The target is an acyl dehydratase from Pandoraea.

Target sequence: MGKIVAVGETFSASHHFSPDSIREFSTLAHDFNPLHLDAEYAAADPRFGGLISSGTQQMSYLAALLATHYSKTAQPLGLEFDMKLRRAVHAGDDITVRWTVTESLWKEKLAGDIVSLDGEAVNQHGETVIAATAKILVCAKPT

Starting binder sequence: SSDRMRINITFVVSVGDKEIVLLEETLEDLDLEEAKAILASFSFGSAFIFFLGRQEVVQDLEARPEDVRVRLKFDIEDEDD

A model of the two together, with the target as the first chain:
């Protein structure tokens, strides 16, 4: 019996998307799209009108919150991510990422909890950037 | 043996009505510890970087951000004899 995770648990983190952080992330990811690198180029695009974050950066921050949260006391292993992008993120935006546990079931064969979560990323205006679900395996830390 | 497992890995991106399968792999003949080690080698955050870095799913000029959906799944199954 190894129940580790309670239904209804919620946790969040906030990220400021500075122009430098957007450029640094895209460079590290080898994403050289000028919409993420060149403010003047991005400002000329009528769809966005300014430097935008890659969707990869947004999804990575949301998914990493699960690992950061559960790795303090357990071993979290990703099983499923379903992420729907809803809105661009511009340089200067503040984004909050959040997860809420909707189901947790002990799986004897895996020696861990199969945890289902609802997730979101929301900007400083309360607008949804990402709507997500995840499923993870949370088990005891290896010896 | 009844302790063997497989992991089915799928990575799918949808843009509007179009679906693109970026990865479809099966890793077989694993015991529980091997399966967990494989899952642990995938960072929650870096998985999106690895699979999306060269794909058109985030191409800004032709994609509509509100129409993008990304699905990544590691499906663990018992192997049948």
């Amino acid at each position: 019996m190894g129940k580790i995770v309670a239904v209804g648990e919620t946790f969040s983190a906030s990220h400021h998307f500075s122009p430098d952080s957007i450029r640094e992330f895209s460079t590290l990811a080898h994403d050289f799209n000028p919409l993420h690198l060149d403010a003047e180029y991005a400002a000329a695009d009528p769809r966005f009108g300014g430097l935008i974050s890659s969707g990869t950066q947004q999804m990575s921050y949301l998914a990493a919150l699960l690992a950061t949260h559960y790795s303090k006391t357990a071993q979290p292993l990703g099983l499923e991510f379903d992420m729907k992008l809803r809105r661009a993120v511009h340089a200067g935006d503040d984004i909050t990422v959040r997860w809420t546990v909707t189901e947790s079931l002990w799986k004897e064969k895996l020696a861990g909890d199969i945890v289902s979560l609802d997730g979101e990323a929301v900007n400083q205006h309360g607008e949804t950037v990402i709507a997500a679900t995840a499923k993870i395996l949370v088990c005891a830390k290896p010896t | 043996s009844s302790d063997r497992m497989r992991i089915n890995i799928t990575f799918v991106v949808s843009v509007g009505d179009k679906e693109i399968v970026l990865l479809e792999e099966t890793l077989e003949d694993l015991d529980l510890e091997e399966a967990k080690a494989i899952l642990a080698s995938f960072s929650f955050g870096s998985a999106f970087i690895f699979f999306l870095g060269r794909q058109e799913v985030v191409q800004d000029l032709e994609a509509r951000p509100e129409d993008v959906r990304v699905r990544l799944k590691f499906d663990i199954e018992d192997e049948d004899d």

All structures and effects on binding described here are computed predictions, and none has been measured.

Introduced into the starting binder, L39->I + R71->K impairs predicted binding. Isoleucine, on the first helix, still rests against target L77 and L79, and lysine, on the third strand, still meets target D82. Nearby, binder K36 loses touch with target C139. A β-branched residue may sit less comfortably in the helix, but the two mutations cannot be judged separately.

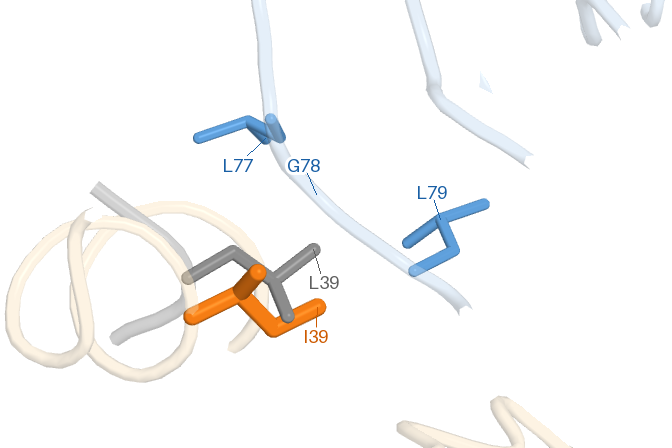
L39->I beside target L77, G78 and L79, with the old side chain gray, the new one orange and target residues blue. Each close-up shows one of several predicted models, with close polar atoms joined by dashes; a bond that most other predictions lack is treated as absent in the text.

It would seem that V68->A leaves predicted affinity higher. This third-strand position keeps its backbone hydrogen bonding with target L85 but gives up side-chain packing against it. Binder L61 now reaches L85 instead, and binder I76 meets target L110, so the smaller residue may let its neighbors settle against the target. This becomes the working design.

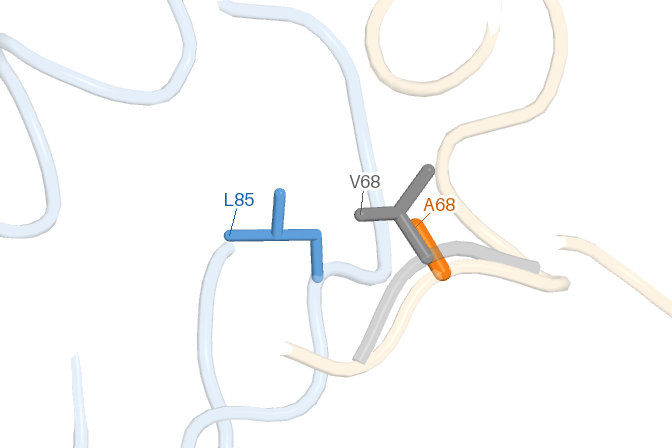
V68->A beside target L85.

Modelled binding by the L39->F + F74->Y variant falls far behind that of the working design. Phenylalanine adds target L137 to its contacts with L77 and L79, while tyrosine preserves the strand pairing and packing at target L79. However, binder K36 loses both its hydrogen bond to the target L110 backbone and its contact with C139. The added bulk may displace this lysine, though either mutation could be responsible.

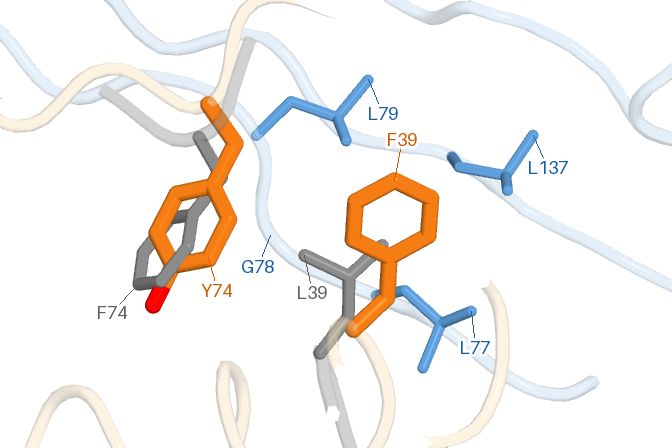
L39->F + F74->Y with target L77, G78, L79 and L137.

With L32->Y + R69->K in place, the binder is expected to bind less well. Tyrosine on the first helix touches target K109 as well as L110. On the third strand, lysine keeps the packing against target K84 but loses arginine's salt bridge to D82. Retaining a charge does not guarantee retaining its geometry, although the cost cannot be assigned to that mutation alone.

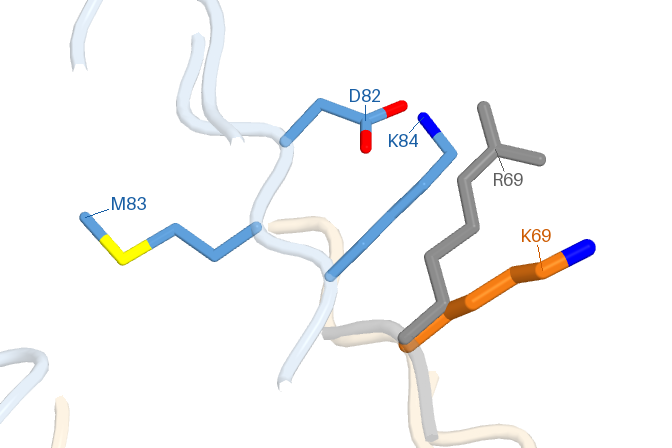
R69->K with target D82, M83 and K84.

Swapped into the working design, K36->E weakens predicted binding. The lysine on the first helix lies against target L77 and C139 and donates a hydrogen bond to the L110 backbone. Glutamate is shorter, cannot ordinarily donate that bond, and only grazes L77 and L110. Binder M5 and I76 also lose L110, suggesting that the lysine secures this end of the interface.

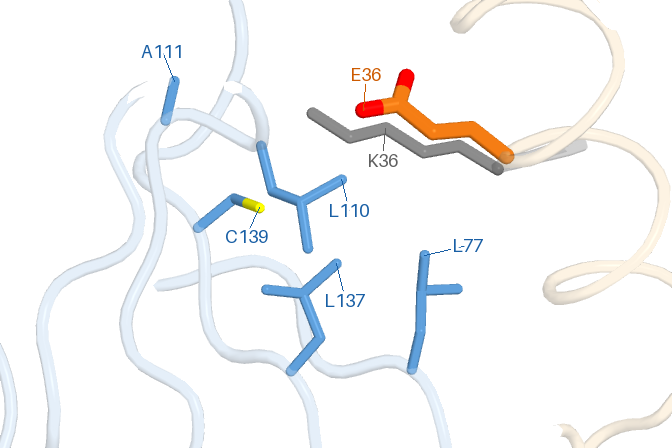
K36->E with target L77, L110, A111, L137 and C139.

The pair L39->I + G45->W appears to lower computed affinity. Glycine on the second helix hydrogen-bonds through its backbone to target S60. Tryptophan trades that bond for packing against S60 and A63, and neighboring binder F44 loses target L66 and A67, as though the large ring holds the helix away. Isoleucine, which keeps target L79 but loses L77, may share the blame.

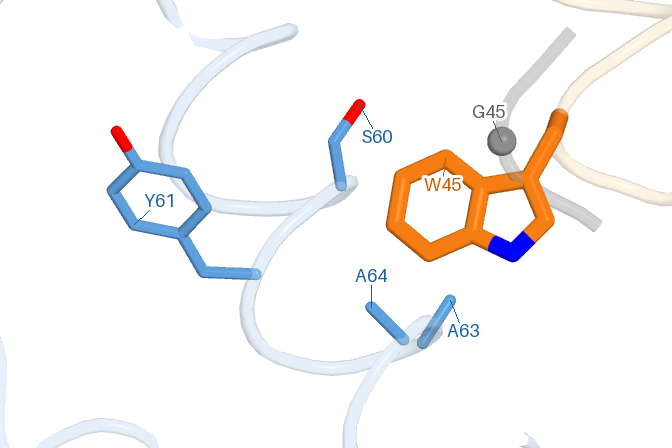
G45->W with target S60, Y61, A63 and A64, the old binder laid onto the new pose.

Predicted binding by the M5->K + F74->W variant resembles that of the working design, which is retained. Tryptophan keeps the backbone pairing and packing with target L79 and spreads onto G78 and F81. Lysine, on the first strand, only brushes the target L110 that methionine packed against. Gains and losses may cancel, or both may matter little.

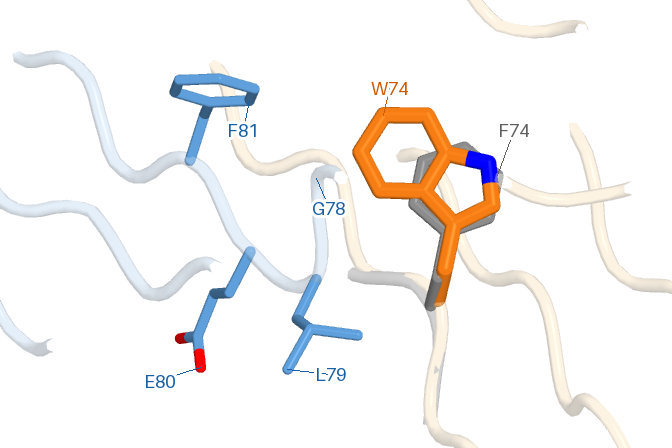
F74->W with target G78, L79, E80 and F81.

With S2->N in place, the binder is expected to bind about as before. Neither residue at this position near the N terminus makes a lasting contact with the target, so the exchange of small polar side chains has little to act on. It is not kept.

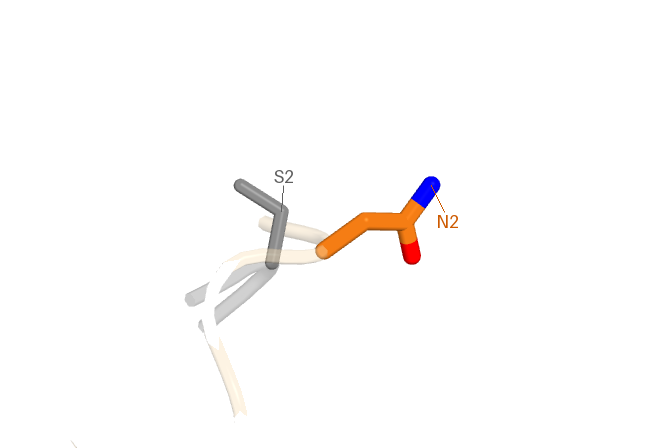
S2->N, with no target residue close enough to be drawn.

Combining P65->Q + V70->E severely impairs predicted binding. In the working design, the loop proline touches target R87, while the third-strand valine packs against M59 and pairs with the M83 backbone. The variant has no reliable modelled pose, so its contacts cannot be read. Placing a charge against methionine is a plausible cause, but losing proline's rigidity could contribute.

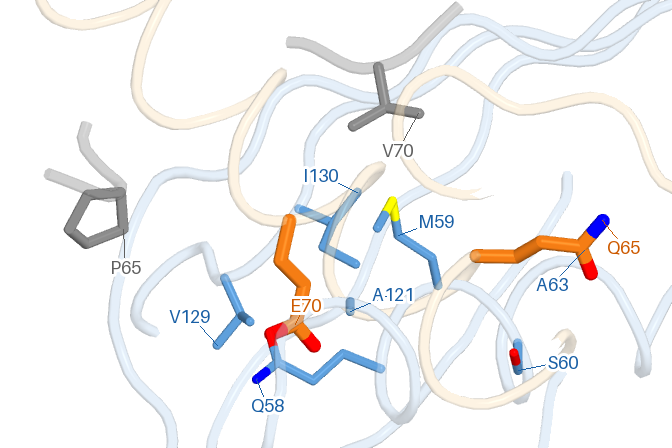
P65->Q + V70->E laid onto the earlier design's pose, with target Q58, M59, S60, A63, A121, V129 and I130.

It would seem that F44->Y leaves predicted affinity lower. This loop phenylalanine occupies a largely nonpolar pocket formed by target A63, L66, A67, P76, L77, G78, F81 and I136. Tyrosine keeps that packing and adds hydrogen bonds to the backbone of P76, L77 and G78. The contacts do not explain the decline, though burying a hydroxyl may cost more than its bonds repay.

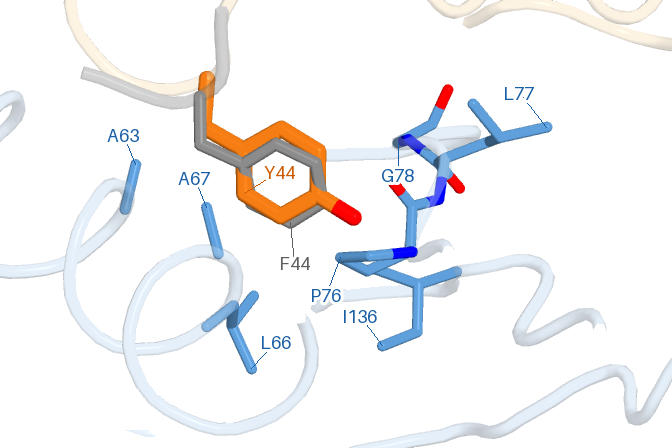
F44->Y with target A63, L66, A67, P76, L77, G78 and I136.

Modelled binding by the I49->V variant is close to that of the working design. Valine on the second helix still reaches target F25 and A29 and also touches T56, while binder L61 loses target L85. Either branched hydrophobic residue seems adequate here, and isoleucine stays.

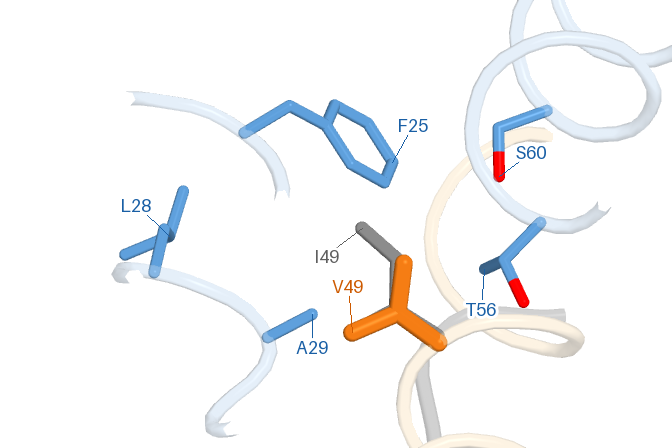
I49->V with target F25, L28, A29, T56 and S60.

Carrying P65->Y, the binder is expected to bind much the same. Where proline touches target R87, tyrosine also covers F48, L85, R86 and A88. The broader contact brings no clear benefit, and proline is retained. Its apparent dispensability does make V70->E the likelier cause of the earlier loss of a reliable pose.

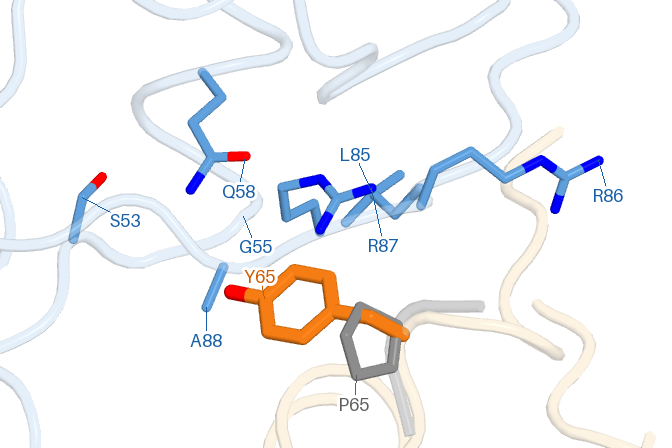
P65->Y with target S53, G55, Q58, L85, R86, R87 and A88.

Placed in the working design, K36->L reduces predicted binding. Leucine keeps the packing against target L77 but loses C139 and the hydrogen bond to L110, and binder M5 and I76 again leave L110. Since both an acidic and a nonpolar replacement fall short, the position probably needs lysine's long chain together with its terminal donor.

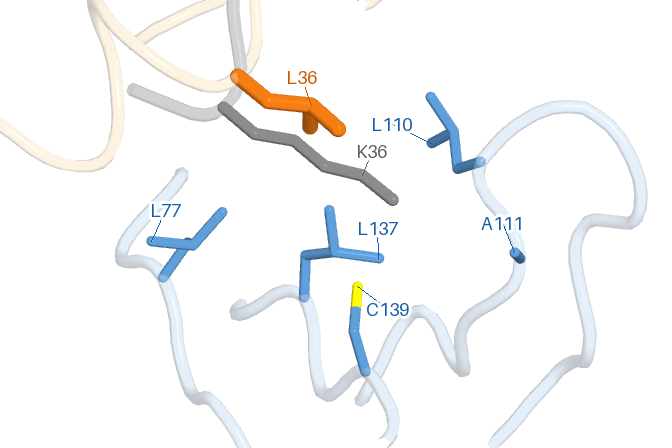
K36->L with target L77, L110, A111, L137 and C139.

The pair E62->D + A68->T seems to leave computed affinity where it was. Aspartate on the third helix reproduces glutamate's hydrogen bonds to target H36 and the G55 backbone, its packing against H36 and S54, and its proximity to the like charge of D31. Threonine keeps the strand pairing and restores side-chain contact with target L85. Opposing effects could be hidden here, and the pair is not carried forward.

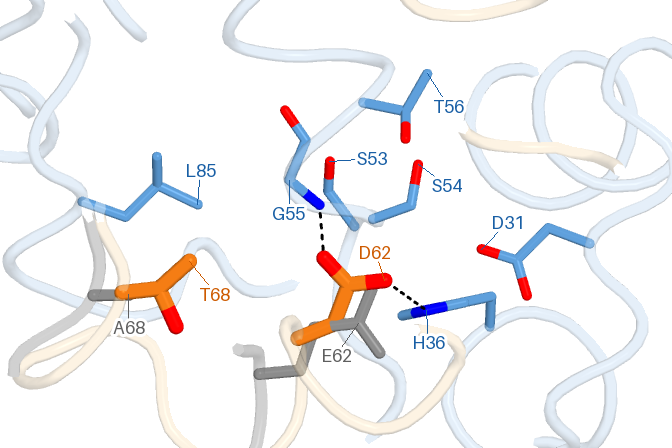
E62->D + A68->T with target D31, H36, S53, S54, G55, T56 and L85.

Predicted binding by the L32->E + E62->F variant trails that of the working design. Glutamate at 32 still touches target L110, though a charge is a poor partner for leucine. Phenylalanine removes the like-charge pairing with target D31 but forfeits the hydrogen bonds to H36 and G55, merely resting on G55. Binder G45 also loses its bond to target S60. Either mutation may account for the decline.

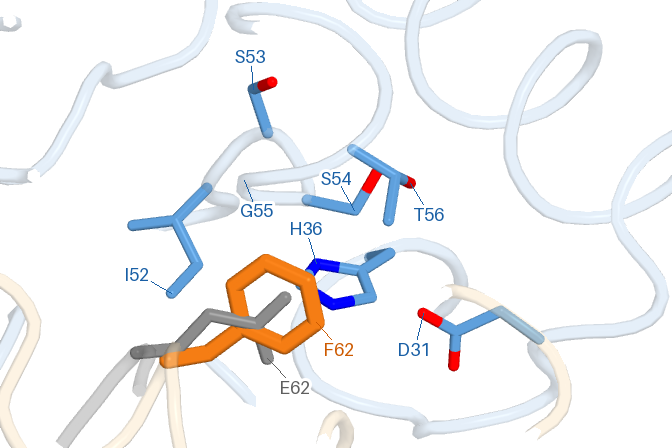
E62->F with target D31, H36, I52, S53, S54, G55 and T56.

With F48->Y in place, the binder is expected to bind worse. Phenylalanine on the second helix fits among target M59, A63, F81 and M83, whereas tyrosine holds no stable contact. Binder G45 loses target S60, and binder I49 loses target F25 and A29. This greasy pocket apparently rejects the hydroxyl, loosening the helix around it.

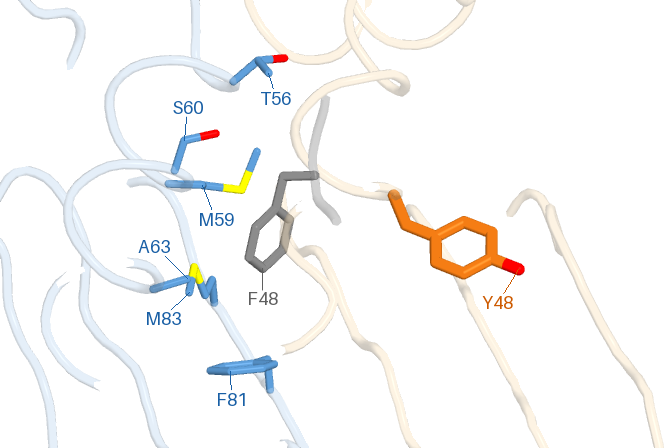
F48->Y with target T56, M59, S60, A63, F81 and M83.

Swapped in together, F48->Y + R69->Y greatly impairs predicted binding. Tyrosine 48 again fails to settle against the target. Tyrosine 69 packs on target D82 and K84 but cannot form arginine's salt bridge, which binder R71 takes over. The drop exceeds that of F48->Y alone, suggesting that R69 is worth keeping even when a neighbor can supply the charge.

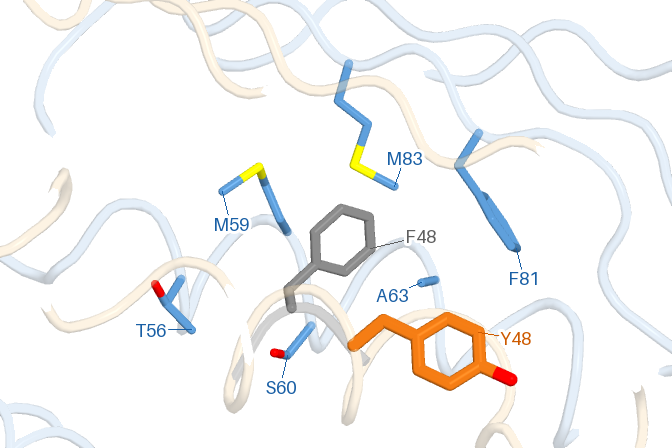
F48->Y, in the design also carrying R69->Y, with target T56, M59, S60, A63, F81 and M83.

It would seem that V58->A + E62->D leaves predicted affinity higher. Both lie on the third helix. Valine only skims target D31, and alanine makes no lasting contact, while aspartate preserves the bonds to target H36 and G55. Binder Q59 newly meets target N33, so the smaller side chains may allow a closer approach. E62->D brought no gain alongside A68->T, which hints at a role for V58->A, but neither is tested alone. Both are kept.

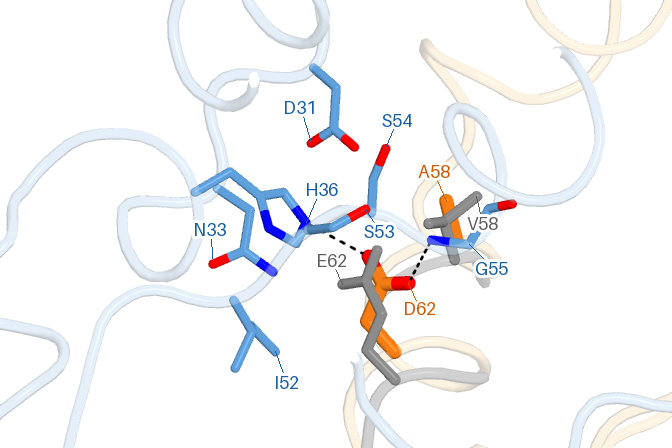
V58->A + E62->D with target D31, N33, H36, I52, S53, S54 and G55.

This last design is the best overall. It carries V58->A + E62->D + V68->A, has a confidently modelled interface and is predicted to bind far better than the starting binder.

Final sequence: SSDRMRINITFVVSVGDKEIVLLEETLEDLDLEEAKAILASFSFGSAFIFFLGRQEVAQDLDARPEDARVRLKFDIEDEDD

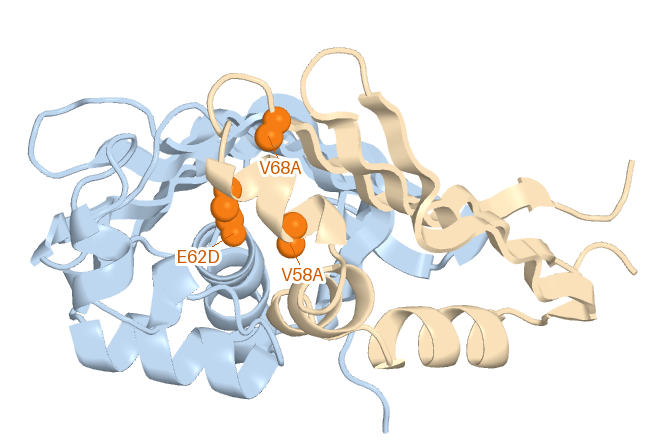
The whole final complex, with the target pale blue, the binder pale orange and side chains that differ from the start as orange spheres.

The predictions favor a binder that pairs its strand, through positions 68, 70, 72 and 74, with target L85, M83, F81 and L79, and fills the adjoining nonpolar pockets with phenylalanines at 44 and 48. Binder position 36 is best served by lysine, which reaches the target L110 backbone. Less directly, the results support arginine at 69 opposite target D82, a hydrophobic residue at 70, leucine at 39, glycine at 45 and an acidic hydrogen-bond acceptor at 62 facing target H36. Alanine suits binder position 68 and probably 58, while 2, 49 and 65 tolerate some variation. The models disfavor hydroxyls on the two pocket phenylalanines and replacement of K36, and probably also charge at 70 and bulk at 45. Extra contacts alone do not earn better predicted binding, and the gains here come with smaller side chains that leave the main anchors intact.